A tryptophan on a strand, among phenylalanines and charged side chains, was the most distinctive residue of this site on the phage derived protein Gp49-like (DUF891) from Blautia. The binder was an antibody Fv, numbered here sequentially along each chain. None of these antibodies was made or assayed, so all structures and effects on binding are computed predictions.

The target sequence, possibly one domain of the protein: MKVHSYFSETGRDLIMEYIDSLTEDERIDALSVLECIEKDEFEEIFFKRWEKKIYEVYFRKHNRIFYVTVDKENIYLLHACRKQKNQTEKRIKIL

The starting antibody: VH: EVQLVQSGAEVKKPGASVKVSCKASGYTSTLKYAYWVRQAPGQGLEWIGEIFTGGDPPNFNEKFKSRATLTVDTSTSTAYLELSSLRSEDTAVYYCARYGASTYWGQGTLVTVSS VL: DIQMTQSPSSLSASVGDRVTITCKASQNIYYNLAWFQQKPGKAPKGLIYSADDLDSGVPSRFSGSGSGTDFTLTISSLQPEDFATYYCQQQYDDPWTFGQGTKVEIK

The predicted pose of the binder on its target:
């Protein structure tokens, strides 16, 4: 699986900025989950599915990355955030 | 492949505590989930609670929250469920399960509570 | 708590029949539904995750469909080894509740 990050209009990697803001242990977990996705090791990761192509993957109880599957070989990361109660549905609508 | 092996059957008196272990092999990442389910004889499945190995606090079904403790020993890849103040209606087979996309189940641990 | 209601509670069918089991959630769970098979004296076994994705090693005669509140498990051609009880489980919000089960009996 090819994993494509999400970039701002000015070219900043917004997914990696969020990951780099985490503690070292959280960052290691986040990168491990992305590696599992890249290797098609989905049995090793927890995710929720919101739409046919829209998923969120967890690397901690409250930390997740939203992504869309474009085809069998490509995943585009959309957003990374800490879960806040009652905000997930609002974020899915924005995405 | 992930395998979950649980501790053996237990017989307890009302008011006692039980601690069931669930050892996992085949862990390939630091992100591990475990949850616990029980099934009373002839009954359906009941979710007890869940724990992450990453140090987040466990979540419980409110029914069990006052009596259940979930822990993980990362050095041995073993999850534990402790249920205190046992009653006869706690007689059940207790399962650990790990999920990601798929769900893997332990073989179950029969806990019998009788006077 | 999200309630999960399965239909039917039990059914009898012949080898080769198409079997359909439904599961209804009391609120929108999107695609976050799993199906499990349990044989007497055994632990449950995963069949379907995310409503329609087949677990590893599960025969292709099993399929899942649906989203939101209404979900279906289908066995396209029932086999003798498919005699079991089937459960749905929502994996959307705590507690992760199960349906009451559907017992499938082979004639």
């Amino acid at each position: 699986m090819k994993v494509h990050s999400y970039f701002s209009e000015t070219g900043r990697d917004l997914i990696m900025e969020y990951i780099d803001s985490l503690t070292e242990d959280e960052r290691i977990d986040a990168l491990s989950v992305l590696e599992c996705i890249e290797k098609d090791e989905f049995e090793e990761i927890f995710f929720k599915r919101w739409e046919k192509k829209i998923y969120e993957v967890y690397f901690r109880k409250h930390n997740r990355i939203f992504y869309v599957t474009v085809d069998k070989e490509n995943i585009y990361l959309l957003h990374a955030c800490r879960k806040q109660k009652n905000q997930t549905e609002k974020r899915i609508k924005i995405l | 492949e992930v395998q979950l092996v649980q501790s053996g059957a237990e017989v307890k008196k009302p008011g006692a505590s039980v601690k069931v272990s669930c050892k996992a092999s085949g862990y390939t990442s630091t992100l591990k989930y475990a949850y616990w389910v029980r099934q009373a004889p002839g009954q359906g499945l009941e979710w007890i609670g869940e724990i992450f190995t990453g140090g987040d606090p466990p979540n419980f079904n409110e029914k069990f929250k006052s009596r259940a403790t979930l822990t993980v020993d990362t050095s041995t890849s073993t999850a534990y469920l402790e249920l205190s103040s046992l009653r006869s209606e706690d007689t059940a087979v207790y399962y650990c399960a790990r999920y990601g996309a798929s769900t893997y189940w332990g073989q179950g641990t029969l806990v019998t509570v009788s006077s | 708590d999200i309630q999960m209601t399965q239909s039917p509670s039990s059914l009898s069918a012949s080898v080769g029949d198409r079997v359909t089991i439904t599961c209804k959630a009391s609120q929108n769970i999107y695609y976050n539904l799993a199906w499990f098979q349990q044989k007497p004296g055994k632990a449950p076994k995963g069949l379907i995750y995310s409503a329609d994705d087949l677990d590893s090693g599960v025969p292709s005669r099993f399929s899942g469909s649906g989203s939101g509140t209404d979900f279906t498990l289908t066995i396209s051609s029932l086999q003798p080894e498919d005699f079991a009880t089937y459960y749905c489980q929502q994996q959307y919000d705590d507690p992760w509740t199960f349906g009451q089960g559907t017992k499938v009996e082979i004639k």

At the start, the light chain lay along the target strand from Phe46 to Glu51, with light Tyr30, Tyr31 and Tyr92 against target Trp50. The heavy chain reached target Phe42, Glu44, Phe46 and the loop residue Lys61. Each variant was built on the best design so far, called the template, and compared with it.

## Heavy T28N, R98K and A101F with light Q91D

The variant combining heavy T28N, R98K and A101F with light Q91D ranked far lower. It had no reliable pose. In the template, heavy Thr28 and Arg98 bonded to target Glu44, while light Gln91 only grazed target Lys48. Heavy Ala101, in CDR-H3, lay against target Phe42 and Phe47 and made a backbone hydrogen bond with Phe42. A phenyl ring may have been too large there, but no single change could be blamed.

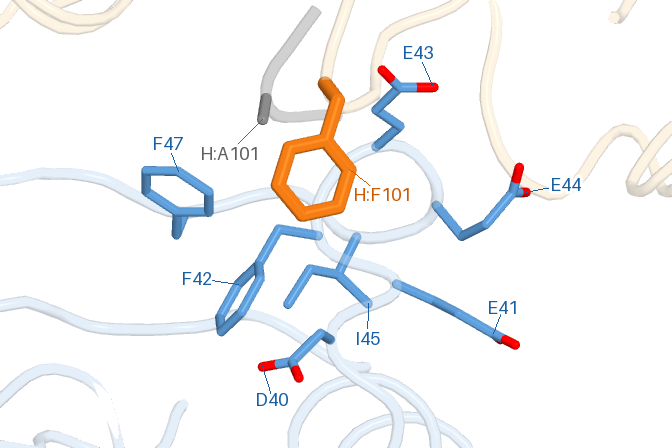
Heavy A101F laid onto the template's pose near target Phe42 and Phe47, with the old side chain gray, the new one orange and the target blue. Each close-up shows one of several predicted models, with close polar atoms joined by dashes; some don't hold up in repeat predictions, and the text doesn't count them.

## Heavy G55D

Heavy G55D, in CDR-H2, left the ranking about level. The glycine had no steady contact, and the aspartate merely brushed target Lys61. Hydrogen bonds from heavy Gly54, Asp56 and Pro57 to target Arg60 and Lys61 disappeared at no evident cost, suggesting that this loop's exact arrangement mattered little.

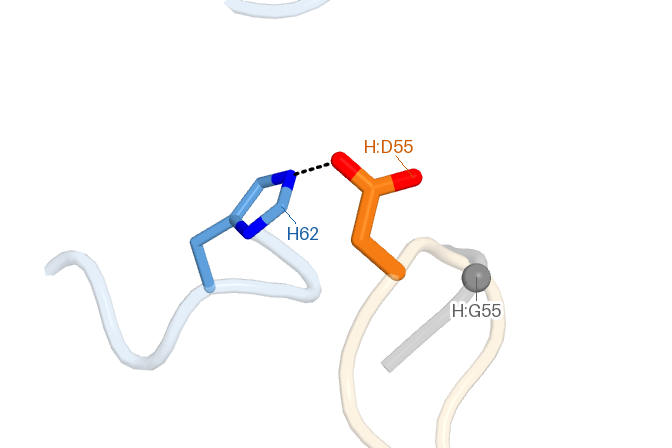
Heavy G55D near target His62, with the old binder laid onto the new pose.

## Heavy T30V and R98K

Together, heavy T30V and R98K made no appreciable difference to predicted binding. Lysine kept the arginine's salt bridge with target Glu44 and added a hydrogen bond to the backbone of Glu43. Heavy Val30 came marginally into contact with Glu44, while heavy Thr28 lost its bond to it. Either positive side chain apparently suited this acidic patch.

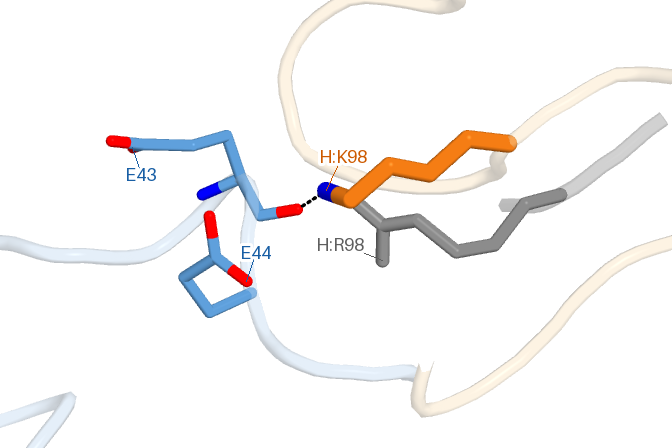
Heavy R98K beside target Glu43 and Glu44.

## Light Y92F

Light Y92F, in CDR-L3, was predicted to strengthen binding and became the template. Phenylalanine kept the packing against target Trp50 and the backbone hydrogen bond to Lys48, giving up only the bond to Glu89. The ring thus seemed to matter more than the hydroxyl. A polar group must shed water to form such a bond and may gain little, although the contacts alone did not explain the improvement.

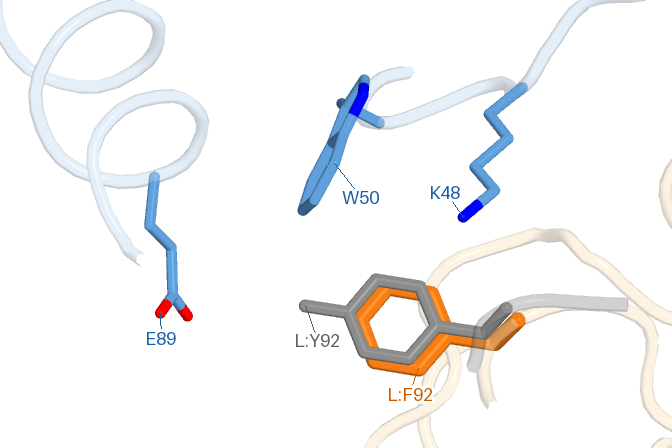
Light Y92F with target Lys48, Trp50 and Glu89.

## Heavy T30L, L31F, F52D and S102D

With heavy T30L, L31F, F52D and S102D, the ranking fell steeply. The complex could not be modelled with confidence. Heavy Thr30 and Leu31 had made no steady contact, but Phe52 had rested on target Phe46 and Lys61, and Ser102 had skirted target Glu43. Trading a packing ring for a charge and putting an acid beside a glutamate were both plausible causes.

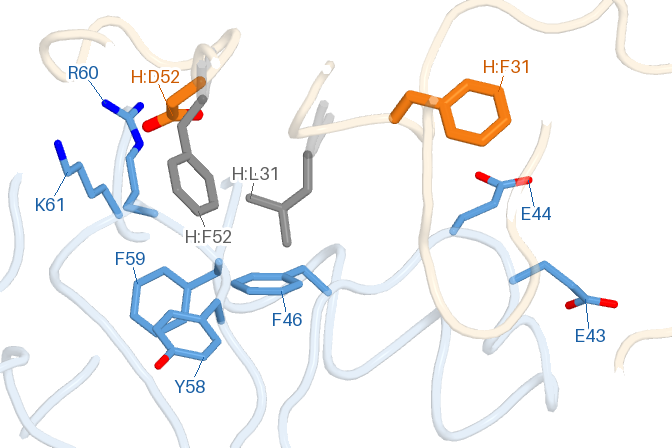
Heavy F52D and L31F laid onto the template's pose near target Glu44, Phe46 and Lys61.

## Heavy G55D beside light Phe92

On the template carrying light Phe92, heavy G55D ranked about the same. Neither glycine nor aspartate held a steady target contact, and heavy Ala101 lost a backbone hydrogen bond with target Ile45. A nearby lysine evidently did not guarantee the acid a partner.

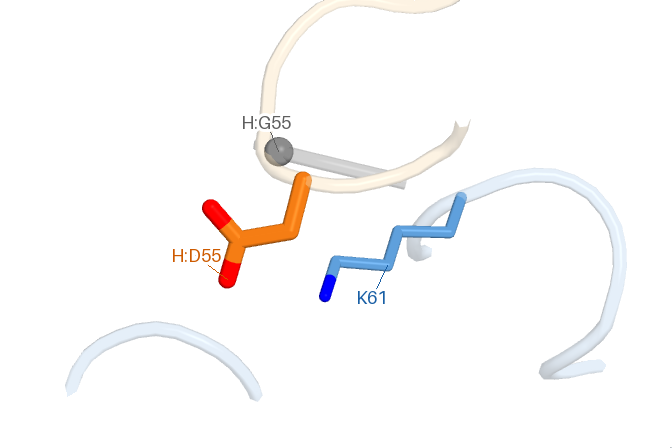
Heavy G55D near target Lys61.

## Heavy T53V

Predicted binding was essentially unchanged by heavy T53V. Valine resembles threonine in shape, with a methyl in place of the hydroxyl, and neither engaged the target from this CDR-H2 position. Heavy Lys32 gained a hydrogen bond to target Ser32, but the template stayed as it was.

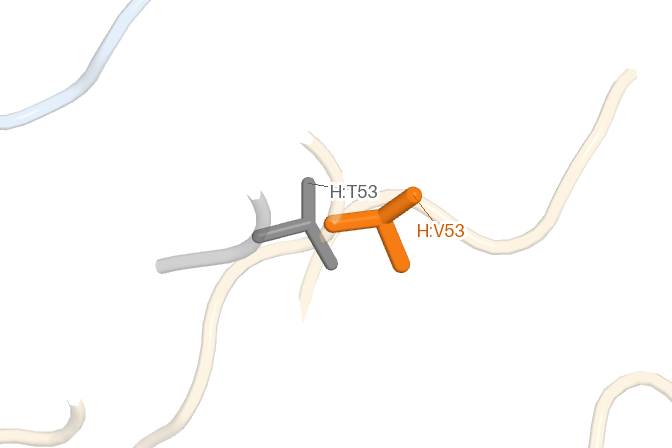
Heavy T53V, with no target residue close enough to be drawn.

## Heavy G55D with light D53T

Pairing heavy G55D with light D53T produced a variant that ranked higher, and both changes were carried forward. Heavy Asp55 now formed a salt bridge with target Lys61. Light Asp53, in CDR-L2, had only skimmed target Arg49 and Tyr55, and the threonine made no steady contact. Elsewhere, heavy Phe52 settled against target His62, and heavy Tyr99 lost a bond to the backbone of target Phe47.

Because G55D alone had been neutral, the gain probably depended on D53T or on the combination. Removing a poorly paired charge from the rim may have helped, but D53T was never tried alone.

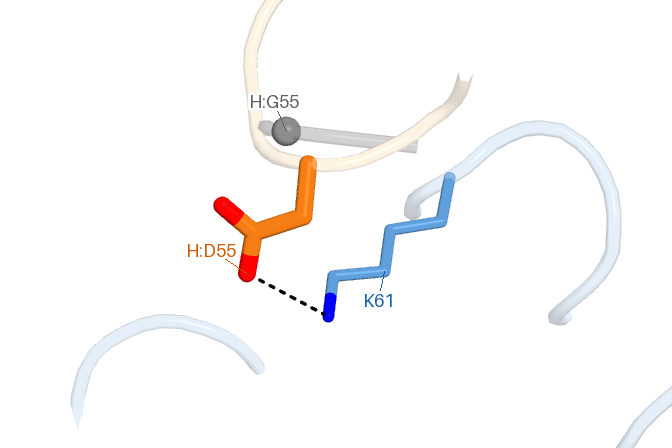
Heavy G55D with target Lys61.

## Heavy D56Q with light N32F

Heavy D56Q with light N32F was predicted to weaken binding greatly. No dependable pose emerged. Heavy Asp56 had touched target Lys61 and hydrogen-bonded to His62. Light Asn32, in CDR-L1, had lain against target Lys48 and bonded to the backbone of Arg49. A small amide suits a strand's exposed edge, whereas a phenyl ring is bulkier and cannot make that bond. This was a likely cause, though inseparable from the loss of the aspartate.

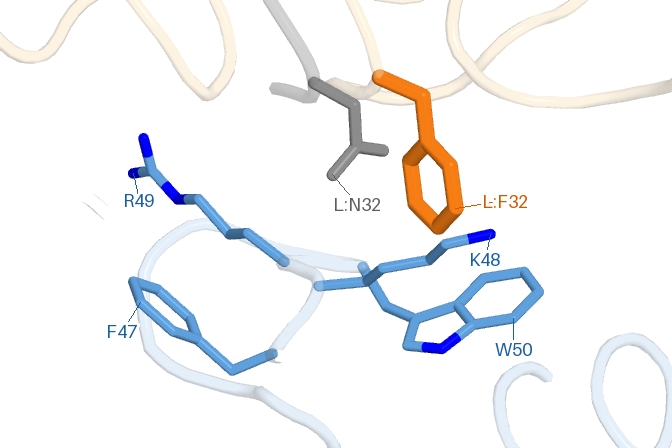
Light N32F beside the target strand from Phe47 to Trp50.

## Heavy S102D with light Y30R, Y31F and S56T

Heavy S102D, combined with light Y30R, Y31F and S56T, ranked much lower. Its placement on the target was uncertain. Light Tyr30 had packed against target Trp50 and bonded to Glu89, and light Tyr31 had spanned target Arg49 to Lys52. Heavy Ser102 and, more faintly, light Ser56 had touched target Glu43. Disturbing both tyrosines may have loosened the hold on Trp50, and Asp102 may have repelled Glu43.

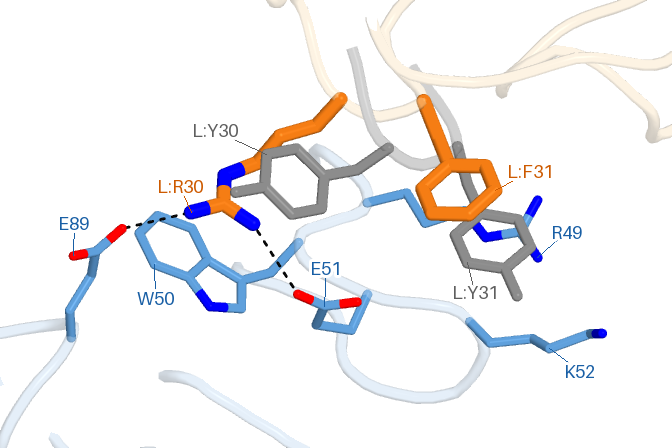
Light Y31F and Y30R with target Arg49 to Lys52 and Glu89.

## Heavy D55Y with light Y31F, S50R and F92A

A large drop in rank followed heavy D55Y with light Y31F, S50R and F92A. The model gave no trustworthy pose. Tyrosine could not reproduce the salt bridge from heavy Asp55 to target Lys61, and alanine lacked the ring that light Phe92 had laid on target Trp50. Light Ser50 had sat against target Phe47 with its backbone bonded to Arg49, so an arginine there risked crowding and repulsion. The share owed to the milder Y31F was unknown.

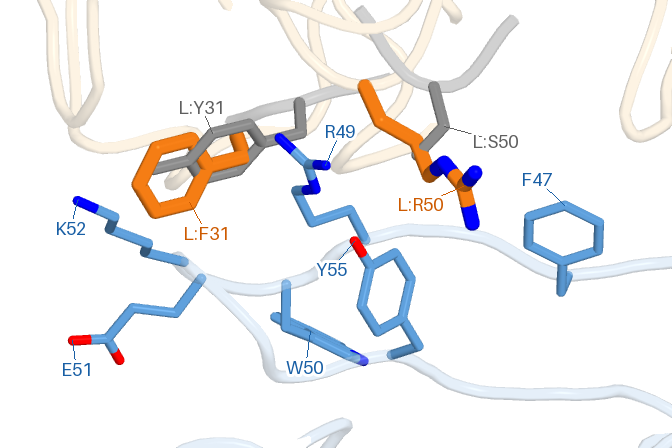
Light Y31F and S50R with target Phe47, Arg49, Trp50 and Tyr55.

## Heavy D56I with light S50D

The variant with heavy D56I and light S50D ranked far below the template. It too lacked a credible pose. Isoleucine could not supply a side-chain hydrogen bond to target His62. Aspartate at light 50 might have complemented target Arg49, but it also put a charge where serine had fitted against Phe47. Burying that charge may have been costly, though either change could have been responsible.

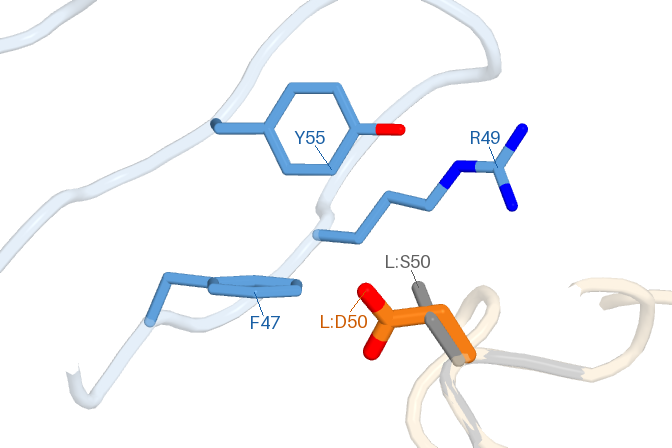
Light S50D laid onto the template's pose near target Phe47, Arg49 and Tyr55.

## Heavy Y104Q with light Y31V

Predicted binding weakened sharply with heavy Y104Q and light Y31V. The bound arrangement was left unresolved. Heavy Tyr104 had hardly reached target Glu43 and Glu44, whereas light Tyr31 had covered target Arg49, Trp50, Glu51 and Lys52. A short, branched valine probably could not span that surface, although heavy Tyr104 might also have supported its own loop.

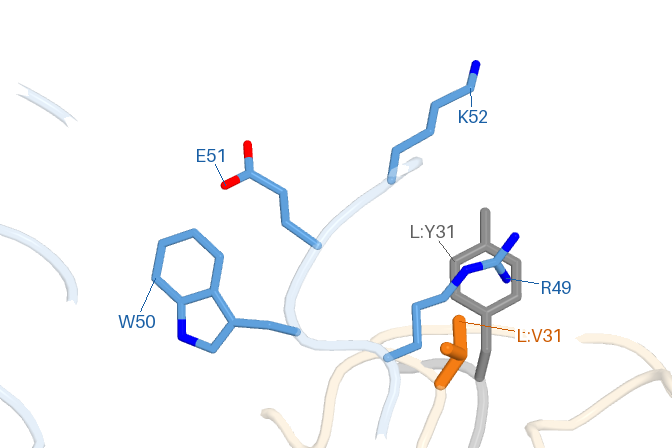
Light Y31V with target Arg49, Trp50, Glu51 and Lys52.

## Heavy Y33P

On its own, heavy Y33P ranked lower. The CDR-H1 tyrosine had lightly touched target Phe59 and His62, and the proline found no steady contact. Its neighbors rearranged: heavy Leu31 met target Val33, and heavy Lys32 exchanged a salt bridge with target Asp29 for packing against Glu44. In CDR-H2, heavy Asp56 gained a bond to the backbone of target Lys61, while heavy Phe52 left His62. In this setting, the gains apparently did not repay the losses.

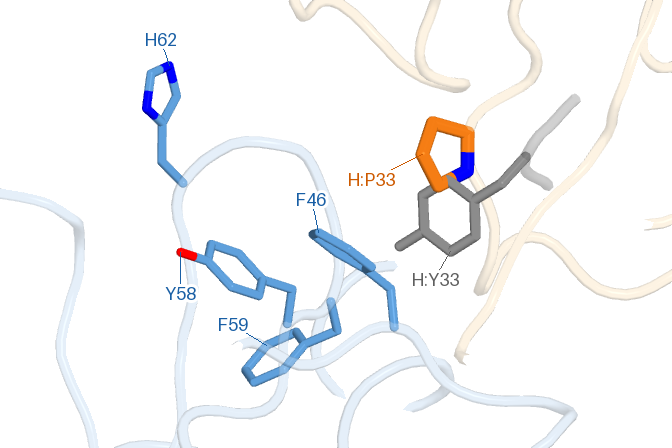
Heavy Y33P with target Phe46, Tyr58, Phe59 and His62.

## Heavy Y33P, F52M and T53V with light D94S

Heavy Y33P, F52M and T53V together with light D94S ranked higher, and this variant became the template. The pose shifted, and heavy Pro33 now packed against target Phe46. Heavy Leu31 lay on the target helix at Asp29, Ser32 and Val33, although heavy Lys32 again lost its salt bridge with Asp29. Where heavy Phe52 had rested on target His62, methionine just reached Phe46 and Tyr58. Heavy 53 and light 94 had no steady contact before or after.

Y33P alone had been unfavorable, and T53V neutral on an earlier template. The flexible methionine may have let the proline settle against Phe46, but the gain could be credited only to the set.

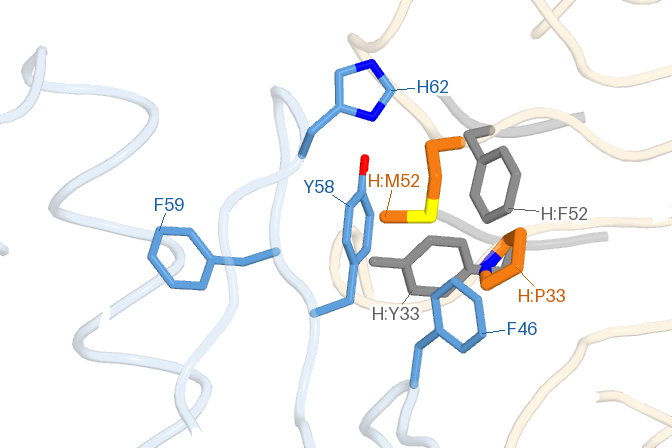
Heavy F52M and Y33P with target Phe46, Tyr58, Phe59 and His62.

## Heavy P33E

Heavy P33E was predicted to weaken binding severely. Glutamate lost the proline's contact with target Phe46, and heavy Leu31 came away from target Asp29, Ser32 and Val33. A salt bridge from heavy Arg98 to target Glu44 did not compensate. In this pose, the compact, nonpolar proline probably both suited the aromatic surface and shaped the loop that presented Leu31.

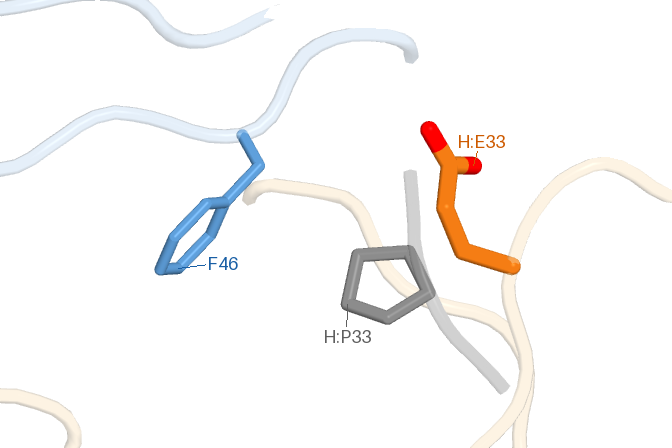
Heavy P33E near target Phe46.

## Heavy L31M with light Y31L

Combining heavy L31M and light Y31L lowered the ranking. Heavy Met31 kept target Asp29 and Val33 but lost Ser32. Light Leu31 preserved the backbone hydrogen bond with target Arg49 and the packing on Arg49, Glu51 and Lys52, but no longer reached Trp50. Each change thus gave up some packing, which seemingly outweighed a new salt bridge from heavy Lys32 to target Glu44.

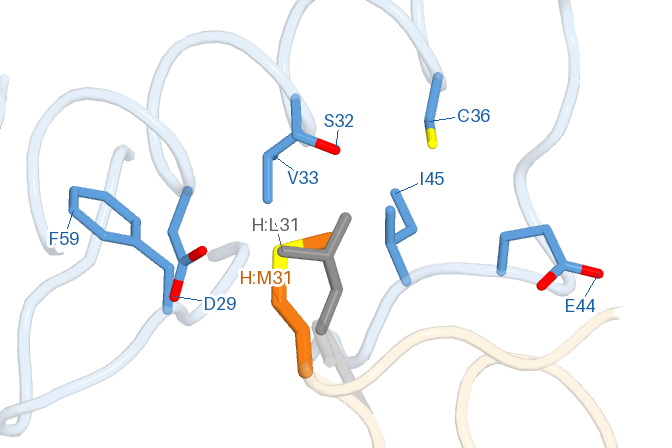
Heavy L31M with target Asp29, Ser32, Val33 and Cys36.

## Heavy L31Y, G100W and S102H with light S50I

Heavy L31Y, G100W and S102H with light S50I ranked far lower. Each larger side chain found a contact: heavy Tyr31 with target Arg60, heavy Trp100 with Phe46, heavy His102 with Glu43, and light Ile50 with Phe47 and Arg49. However, Tyr31 abandoned the helix that leucine had covered, and heavy Pro33 lost target Phe46. Heavy Lys32 gained a salt bridge with target Glu44, but both it and heavy Ala101 let go of Glu43. The added bulk appeared to displace a better fit.

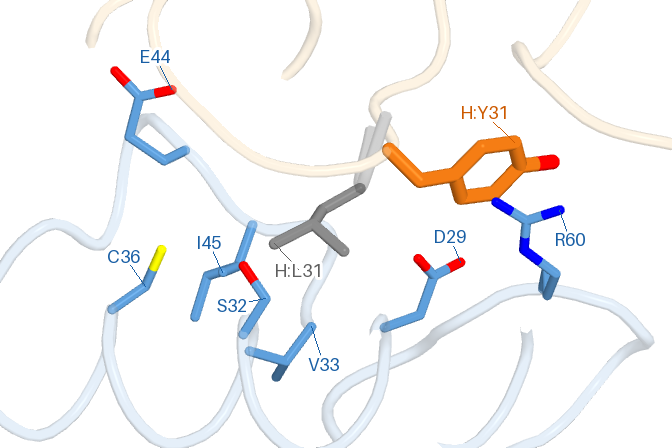
Heavy L31Y with target Asp29, Ser32, Val33 and Arg60.

## The resulting antibody

The best design carried heavy Y33P, F52M, T53V and G55D with light D53T, Y92F and D94S. It ranked far higher than the starting antibody, and its predicted interface was moderately confident.

Its sequence: VH: EVQLVQSGAEVKKPGASVKVSCKASGYTSTLKPAYWVRQAPGQGLEWIGEIMVGDDPPNFNEKFKSRATLTVDTSTSTAYLELSSLRSEDTAVYYCARYGASTYWGQGTLVTVSS VL: DIQMTQSPSSLSASVGDRVTITCKASQNIYYNLAWFQQKPGKAPKGLIYSADTLDSGVPSRFSGSGSGTDFTLTISSLQPEDFATYYCQQQFDSPWTFGQGTKVEIK

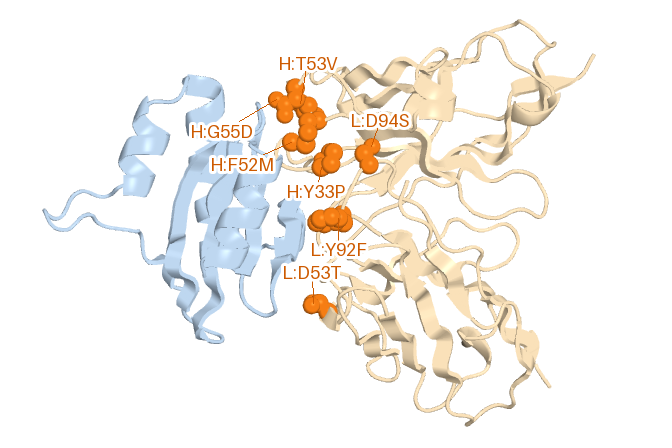
The whole final complex, with the target pale blue, the binder pale orange and the side chains that differ from the start as orange spheres.

The predictions favored a binder built around the target strand from Phe46 to Lys52. Aromatic rings at light 30, 31 and 92 covered Trp50, and phenylalanine outranked tyrosine at light 92. Light Tyr31, Asn32, Ser50 and Phe92 hydrogen-bonded along the strand, with light Tyr49 against Phe47. Every variant that replaced light Tyr31, Asn32 or Ser50 ranked lower, though always with other changes present.

Target Phe46 was best served by nonpolar packing from heavy Pro33, heavy Tyr99 and light Trp96, with the proline favored only alongside its companion changes. Heavy Leu31 suited the helix around target Val33, and the small heavy Ala101 fitted against Phe42 and Glu43. Acids complemented the basic residues, with light Asp52 at Arg49, light Asp93 at Lys85 and heavy Asp55 bonded to the backbone of Lys61.

The predictions disfavored an acid at heavy 33 and, less directly, smaller side chains around Trp50 or added bulk or charge at light 50 and in CDR-H3. New salt bridges to target Glu44 did not rescue variants that had lost their packing.